# Mutations in a minibinder against Ycf54

The target is Ycf54 from Florideophyceae.

Target sequence: MTTYYFAIASQDFLLYEEPLEEVLRERINHYKNIEKMIDFWLVPNPSFINAPEMKHIRKQLVKPSVAILSSNPKFIEWIKLRFGFVLTGQFESSITDISNICNSAALEKIN

Starting minibinder: PPPDVSPDVSPEEVLRQMAAMLAEEGDPLSPEEILYLVELDTEESERRYRDIMRRFRRYLRRDYGIDWQ

The two are predicted to dock like this:
């Protein structure tokens, strides 16, 4: 079990008003240049927000959402500073569950 | 020295650089005050923070040639 951190907001805000995909693409390129493993993912319409413990966040999400997920909490802090006005949180998950989320995520299409 | 906004820079360092820009423009806020705007999450704090971010991106591009999106 590993702790995963997230930032979440509406798709309208992060994908259309703000250039989230371009920001993540540049970070992927930087990680490749310094030979660092990618440890973040873009997860549209994240199912993990439906868990009972996420009710306080889910109540604030009235439009289709997108999450940035990472095992690195400093990256999520950076995301919050860069975009502002995202909701943040964490959950415990297995590597298998994360692999399923990543396989359905749009991050591969950003690269 | 030029500002550093690479992906490896800490959130605290980004805040210090934004504060340095605001002080240079005659509208000083401390790193703590800038962080408070992000955490307060009101319509007014959002408007102010978006303005600071727009100014910071312009500052980076205009004065240093850094395209930070």
């Amino acid at each position: 079990m590993t702790t995963y951190y997230f930032a979440i907001a509406s798709q309208d805000f992060l994908l259309y008003e703000e250039p989230l995909e371009e920001v993540l693409r540049e970070r992927i390129n930087h990680y490749k240049n310094i030979e660092k493993m990618i440890d973040f993912w873009l997860v549209p319409n994240p199912s993990f927000i439906n868990a009972p413990e996420m009710k306080h966040i889910r109540k604030q999400l009235v439009k289709p959402s997108v999450a940035i997920l990472s095992s690195n909490p400093k990256f999520i802090e950076w995301i919050k500073l860069r975009f502002g006005f995202v909701l943040t949180g964490q959950f415990e998950s297995s590597i298998t569950d994360i692999s399923n989320i990543c396989n359905s995520a749009a991050l591969e299409k950003i690269n | 020295p030029p500002p550093d906004v690479s992906p490896d820079v800490s959130p605290e360092e980004v805040l210090r650089q934004m504060a340095a820009m605001l002080a240079e423009e005659g509208d000083p806020l401390s790193p703590e005050e800038i962080l408070y705007l992000v955490e307060l999450d009101t319509e007014e704090s959002e408007r102010r923070y978006r303005d600071i971010m727009r100014r910071f991106r312009r500052y980076l591009r205009r004065d240093y040639g850094i395209d930070w999106q």

All structures and binding effects described here are computed estimates that await experimental confirmation.

## Step 1: D67K

D67, in a loop near the binder's C-terminus, has no lasting contact with the target. With lysine in its place, predicted affinity falls, and the starting sequence remains the working design. The variant cannot be placed reliably on the target, so no particular contact explains the cost of this charge reversal.

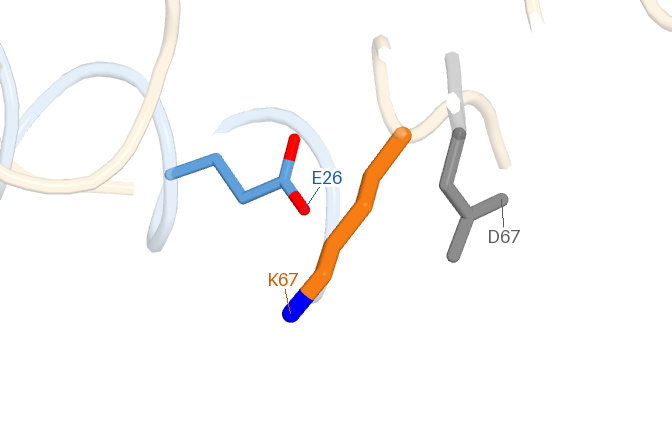
D67K overlaid on the earlier design's pose, with the old side chain in gray, the new one in orange and target residue E26 in blue. Throughout, dashed lines are the polar contacts of just the one model drawn; the description keeps to bonds found in a majority of the models.

## Step 2: D41N

The binder's loop residue D41, which only grazes target F85, becomes its neutral amide counterpart. Predicted affinity rises sharply, and D41N is carried forward. N41 hydrogen-bonds to target K80, while binder V38 gains packing against target L81 and binder Y49 loses its contact with target F85. The gain beside a lysine suggests that a well-placed neutral polar group suits this site better than a negative charge.

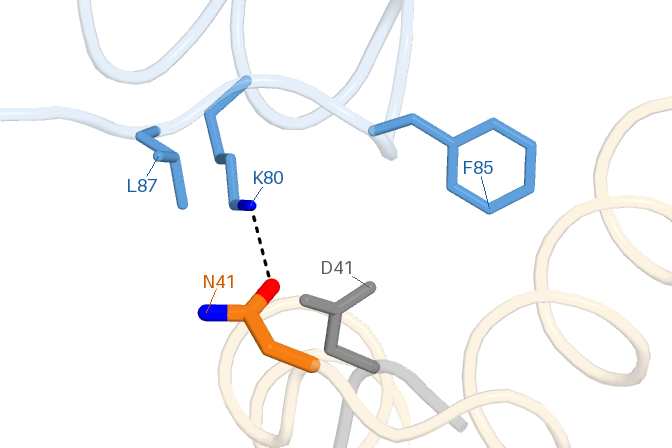
D41N with target residues K80, F85 and L87.

## Step 3: V38K

V38, in the binder's second helix, lies against target K80 and L81 and makes a backbone hydrogen bond to K80. The lysine variant is predicted to bind far more weakly and is set aside. No dependable bound arrangement emerges. A long cationic side chain probably fits poorly where a compact hydrophobic one rests against a target lysine.

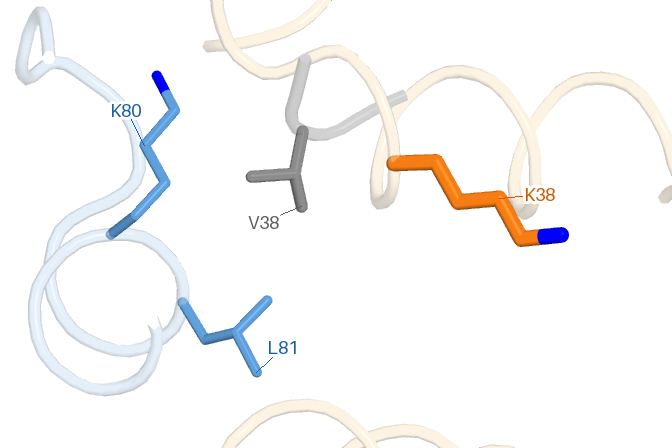
V38K superimposed on the earlier design's pose, beside target K80 and L81.

## Step 4: V14L

In the binder's first helix, V14 rests against target L81. Lengthening it to leucine is expected to enhance affinity, and V14L joins the working design. L14 keeps the same partner. Binder V38 shifts its packing from target L81 to G84, while binder M53 and W68 lose contact with target R82 and W78, respectively. The larger side chain may fill the space beside L81 well enough to outweigh these losses.

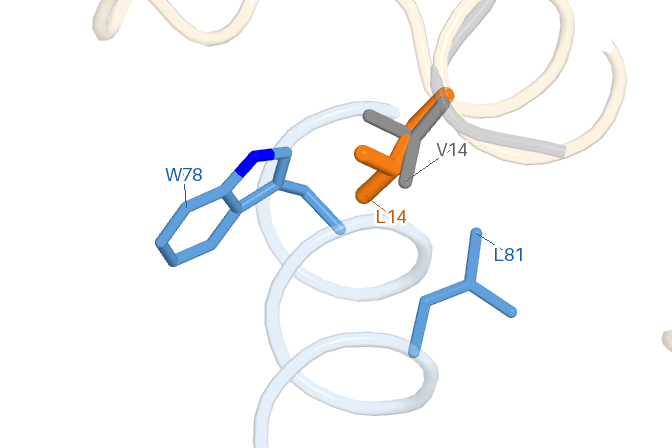
V14L with target residues W78 and L81.

## Step 5: E46K

This mutation reverses the charge of E46, which sits in the binder's third helix against target F85. Predicted affinity is essentially unchanged, so glutamate stays. K46 still meets F85, binder Y49 regains contact with that ring, and binder E39 forms a salt bridge with target K80. Both side chains can offer an aliphatic stem to a phenylalanine, which may explain why the terminal charge matters little.

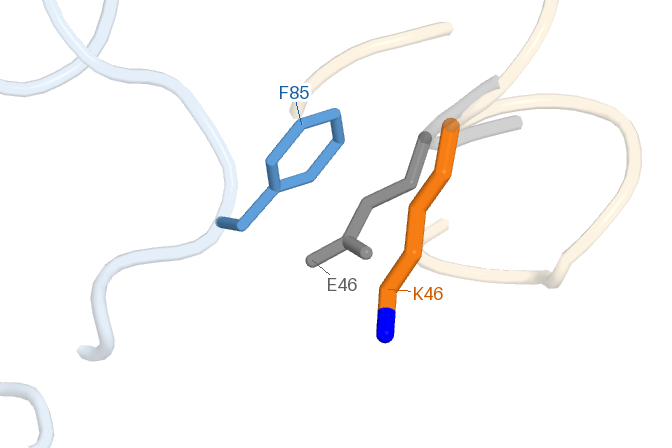
E46K beside target F85.

## Step 6: E12D

E12, in the binder's first helix, forms a salt bridge with target K74 but also lies near the negative charge of target E77. Shortening it to aspartate leaves the modelled interface about as favorable, and the mutation is not kept. D12 has no persistent target partner. Losing an attraction and a repulsion together plausibly has little net effect.

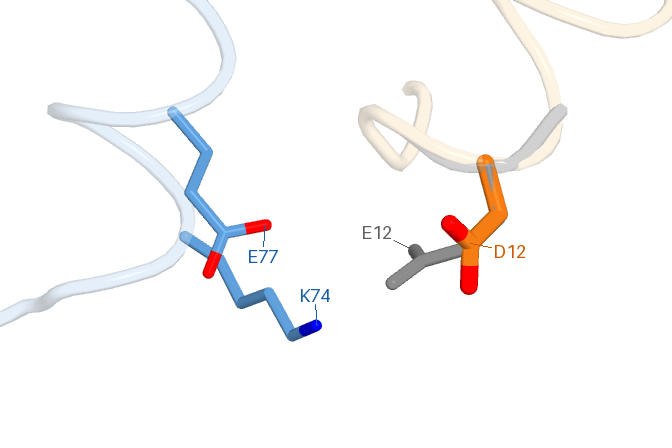
E12D with target residues K74 and E77.

## Step 7: V38D

Aspartate replaces binder V38, which now packs against target K80 and G84 and retains its backbone hydrogen bond to K80. The modelled interface deteriorates severely, and valine is retained. D38 does not engage the target, and the binder's N-terminal loop relocates: P7 and D8 lose contacts around target R27 and H30, while V5, S6 and P7 find new ones around target W78 and F75. Since both charges are costly at position 38, the site probably needs valine's nonpolar packing.

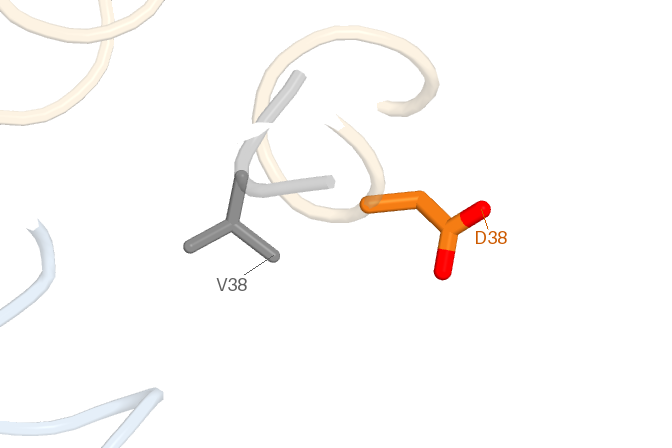
V38D with the old binder laid onto the new pose and no target residue near enough to draw.

## Step 8: L14M/L35R

Two binder leucines change together: L14, which packs against target L81, and L35 in the second helix, which only brushes it. Predicted affinity falls steeply, and neither mutation is adopted. The variant has no reliably predicted position on the target. An arginine near the hydrophobic L81 is a plausible cause, but its effect cannot be separated from that of the methionine.

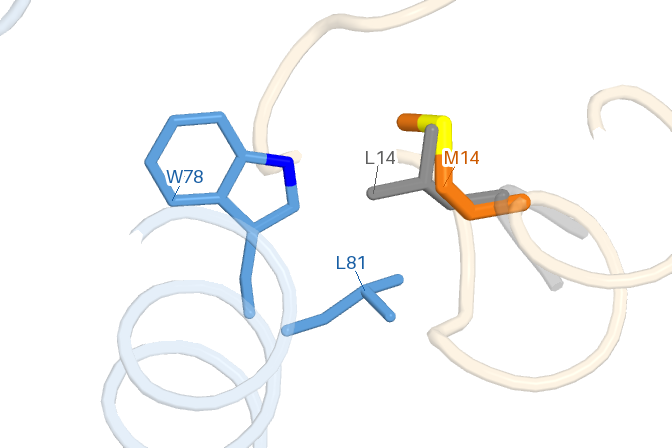
L14M with target residues W78 and L81.

## Step 9: R50G/R57E

In the binder's third helix, R50 forms a salt bridge with target E17, whereas R57 sits near the like charge of target R82. Changing them to glycine and glutamate, respectively, makes little difference to predicted affinity, and both arginines stay. G50 merely skims target F85, E57 pairs with R82, and binder V38 regains contact with target L81. The new salt bridge may offset the lost one, although neither mutation is tested alone.

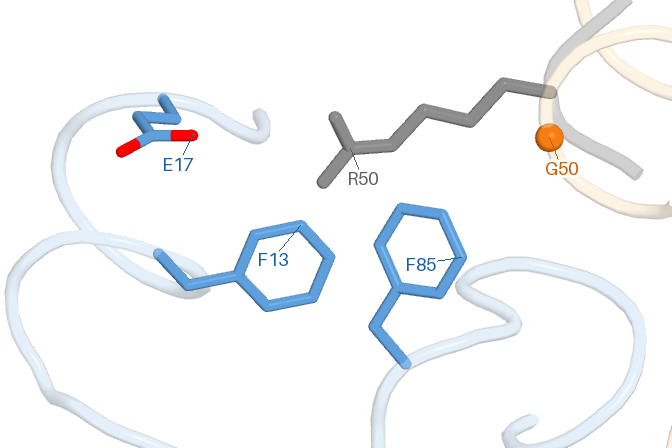
R50G with target residues F13, E17 and F85.

## Step 10: E44A/Y59W

E44 and Y59 both belong to the binder's third helix, and neither contacts the target consistently. With alanine and tryptophan at these positions, the binder is predicted to bind more tightly, and the pair enters the working design. The new residues also lack stable target contacts, but binder W68 recovers its packing against target W78. An indirect effect on the helix's stability or position is possible. The contacts do not establish a cause or show which mutation is responsible.

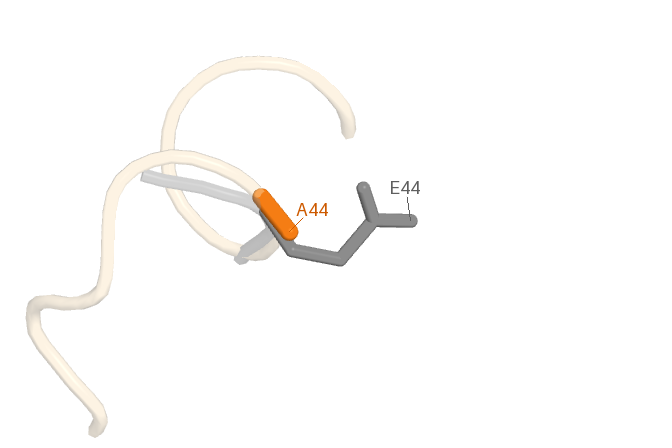
E44A, with no target residue close enough to be shown.

## Step 11: E12I/R50E

Binder E12, paired with target K74 and close to E77, becomes isoleucine, while binder R50, paired with target E17, becomes glutamate. The combination is expected to reduce affinity greatly and is discarded. Neither new residue holds a target contact, and binder V38 separates from target G84. Both salt bridges disappear, and E50 may be repelled by target E17, but the loss cannot be assigned to either mutation alone.

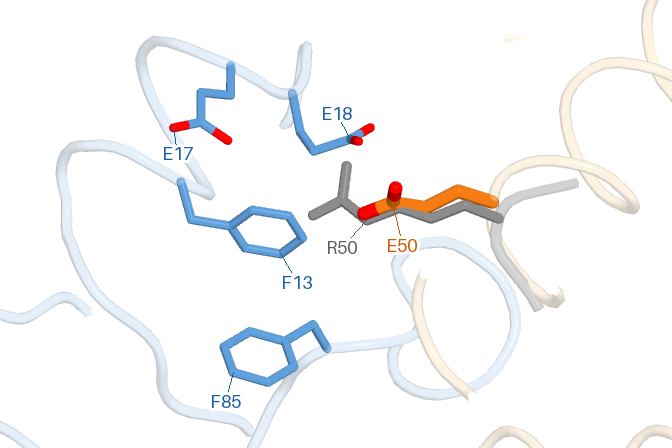
R50E with target residues F13, E17, E18 and F85.

## Step 12: D8R

D8, in the binder's N-terminal loop, both hydrogen-bonds to and rests against target H30. Arginine here brings a large fall in predicted affinity, so the working design keeps D8. R8 still touches H30 but lacks the hydrogen bond. Binder P7 loses its packing against target R27 and H30, and target W78 now meets binder S6, P7 and L14 while losing P11. The short aspartate seems to help hold the loop in register.

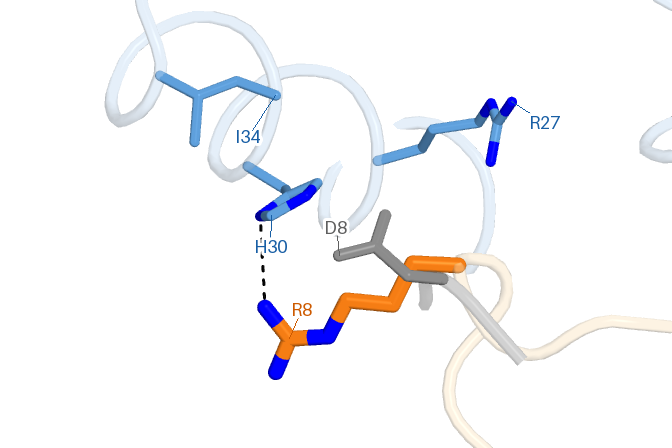
D8R with target residues R27, H30 and I34.

## Step 13: E46Y

Tyrosine takes the place of binder E46, which leans on target F85. The variant is predicted to bind about as tightly as the working design and is not taken forward. Y46 packs against target F13, G84 and F85 and hydrogen-bonds to target E18, and binder N41 also reaches F85. However, binder R50 loses its salt bridge to target E17, and binder W68 leaves target W78. The ring's broader footprint apparently only balances what is lost elsewhere.

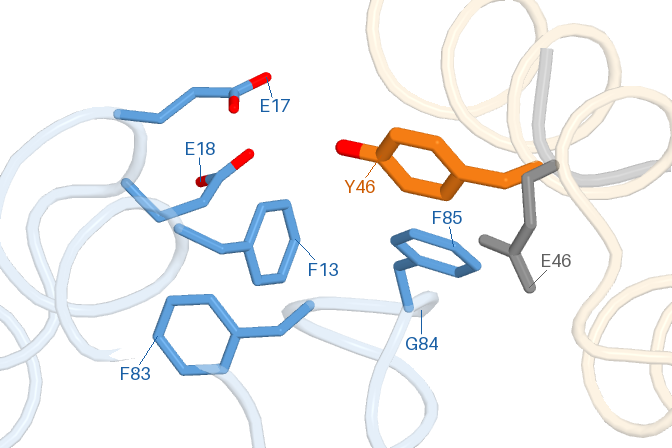
E46Y among target residues F13, E17, E18, F83, G84 and F85.

## Step 14: P7W

The binder's loop residue P7 nestles against target R27 and H30, with a backbone hydrogen bond to R27. When it becomes tryptophan, the modelled interface deteriorates, and proline is kept. W7 retains only the packing against H30. Binder D8 loses its hydrogen bond to that histidine, and binder P11 parts from target W78. Proline's compact, rigid ring probably shapes the loop in a way that the bulky indole cannot.

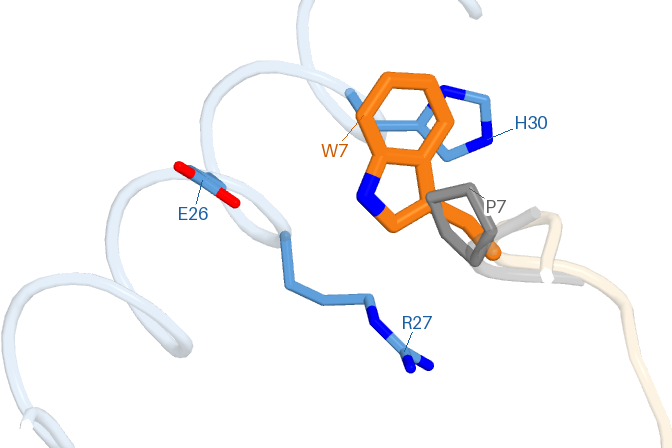
P7W with target residues E26, R27 and H30.

## Step 15: E12D

E12D is now applied to the working design containing E44A/Y59W, where binder E12 still bridges to target K74 near target E77. Predicted affinity holds level, and E12 remains. As in step 6, the aspartate makes no sustained contact, which supports the inference that this salt bridge offers little net benefit beside a like charge.

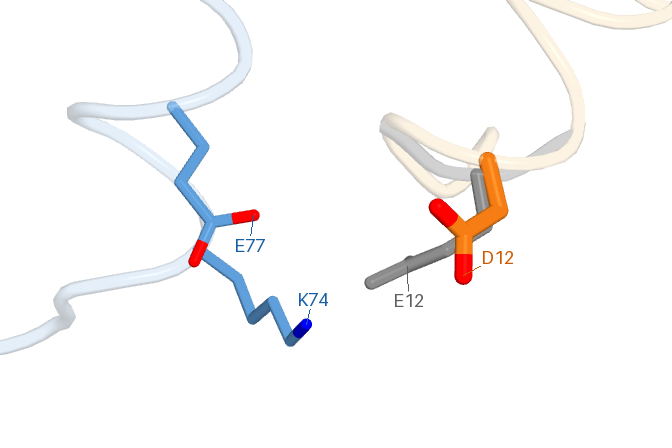
E12D beside target K74 and E77.

## Step 16: Q69N

The binder's C-terminal Q69 hydrogen-bonds to target E22 and makes a backbone hydrogen bond to target R82. Trimming it to asparagine has no appreciable effect on expected affinity, so the working design is unchanged. N69 keeps both interactions and adds hydrogen bonding and packing with target E26. Meanwhile, binder V38 and W68 lose their packing against target G84 and W78, respectively. Either amide appears able to serve this polar patch.

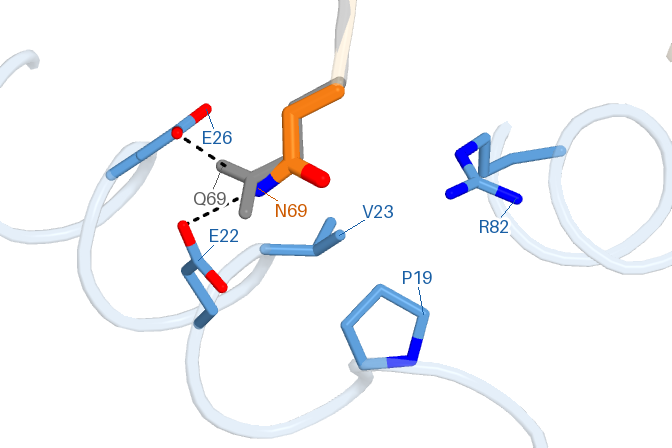
Q69N with target residues P19, E22, V23, E26 and R82.

## Step 17: Y49I

From the binder's third helix, Y49 packs against target L81 and G84 and hydrogen-bonds to the L81 backbone. The isoleucine variant is predicted to bind much more weakly and is dropped. I49 makes only glancing contact with those residues. Binder V38 moves from target G84 to L81, and binder P7 loses its packing against target R27. Isoleucine lacks both the reach of the ring and its hydroxyl, and either deficit could contribute.

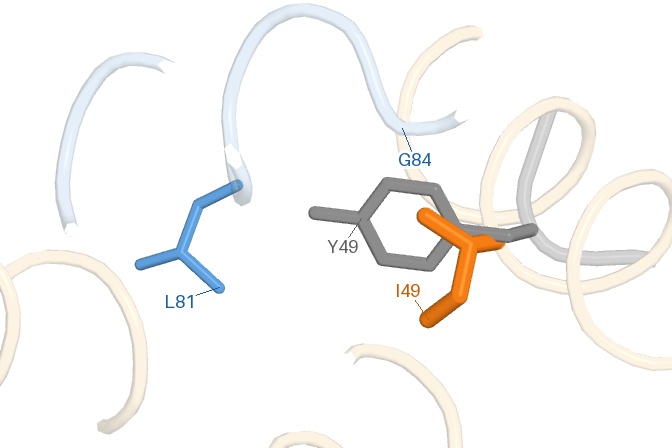
Y49I with target residues L81 and G84.

## Step 18: R57D

Binder R57, close to the positive charge of target R82, becomes aspartate. Predicted affinity falls markedly, and arginine stays. D57 forms no lasting target contact. At the binder's other end, P7 and D8 lose their hydrogen bonds to target R27 and H30, P11 leaves target W78, and P7 meets target F75. Aspartate may be too short for the salt bridge that glutamate makes in step 9, and it is also less favorable in a helix. That comparison is imperfect because step 9 includes R50G.

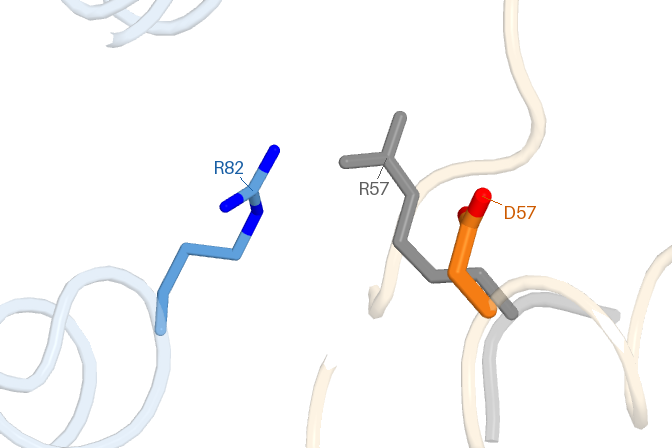
R57D beside target R82.

## Step 19: N41M

In the working design, the binder's loop residue N41 now makes only light contact with target K80, G84, V86 and L87. Methionine at this position is expected to reduce affinity drastically, and asparagine is retained. No trustworthy bound structure is obtained for the variant. Such light contacts do not explain so large a loss, but the results for aspartate and methionine together suggest a need for a small, neutral, polar residue.

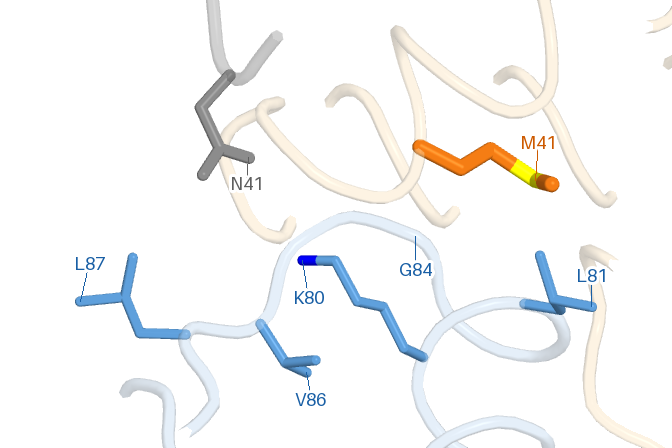
N41M overlaid on the earlier design's pose, with target residues K80, L81, G84, V86 and L87.

## V14L/D41N/E44A/Y59W

The best design of the series is the working design reached in step 10. It carries V14L/D41N/E44A/Y59W, has a confidently modelled interface, and is predicted to bind far more tightly than the starting minibinder.

Final sequence: PPPDVSPDVSPEELLRQMAAMLAEEGDPLSPEEILYLVELNTEASERRYRDIMRRFRRWLRRDYGIDWQ

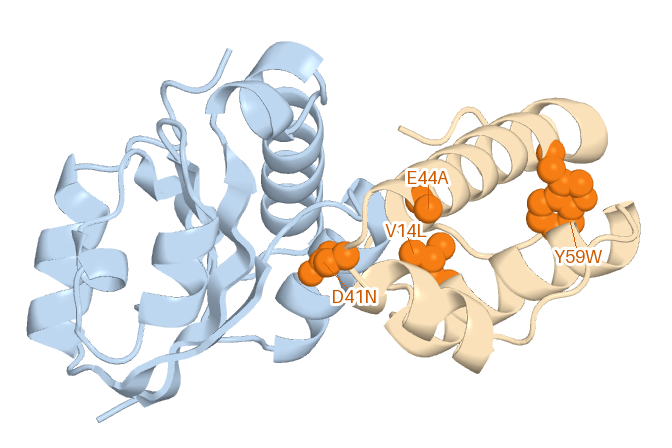
The whole final complex, with the target in pale blue, the binder in pale orange and the side chains that differ from the start as orange spheres.

## What the predictions favor against Ycf54

The predictions favor close, uncharged packing around target K80, L81 and G84. The binder supplies this through leucines at 14 and 15, a compact valine at 38, and a tyrosine at 49 that also hydrogen-bonds to the target backbone. Nearby, position 41 strongly favors asparagine over aspartate or methionine. At target R27 and H30, the preference is for a rigid proline at binder position 7 and a short hydrogen-bonding aspartate at 8. Binder P11, M53 and W68 add packing around target W78 and R82, although their requirements are untested. Away from direct contact, binder A44 and W59 are favored as a pair.

Other binder positions are more permissive. Predicted affinity is similar with glutamate or aspartate at 12, with glutamate, lysine or tyrosine at 46, and with either amide at 69, even when a substitution adds contacts.

The predictions argue against a charge of either sign at binder position 38, isoleucine at 49, bulky replacements at 7 or 8, aspartate at 57 and lysine at 67, as well as the combinations L14M/L35R and E12I/R50E. An opposite charge near a target residue is not sufficient in these models: the side chain apparently must also reach its partner and preserve the surrounding packing.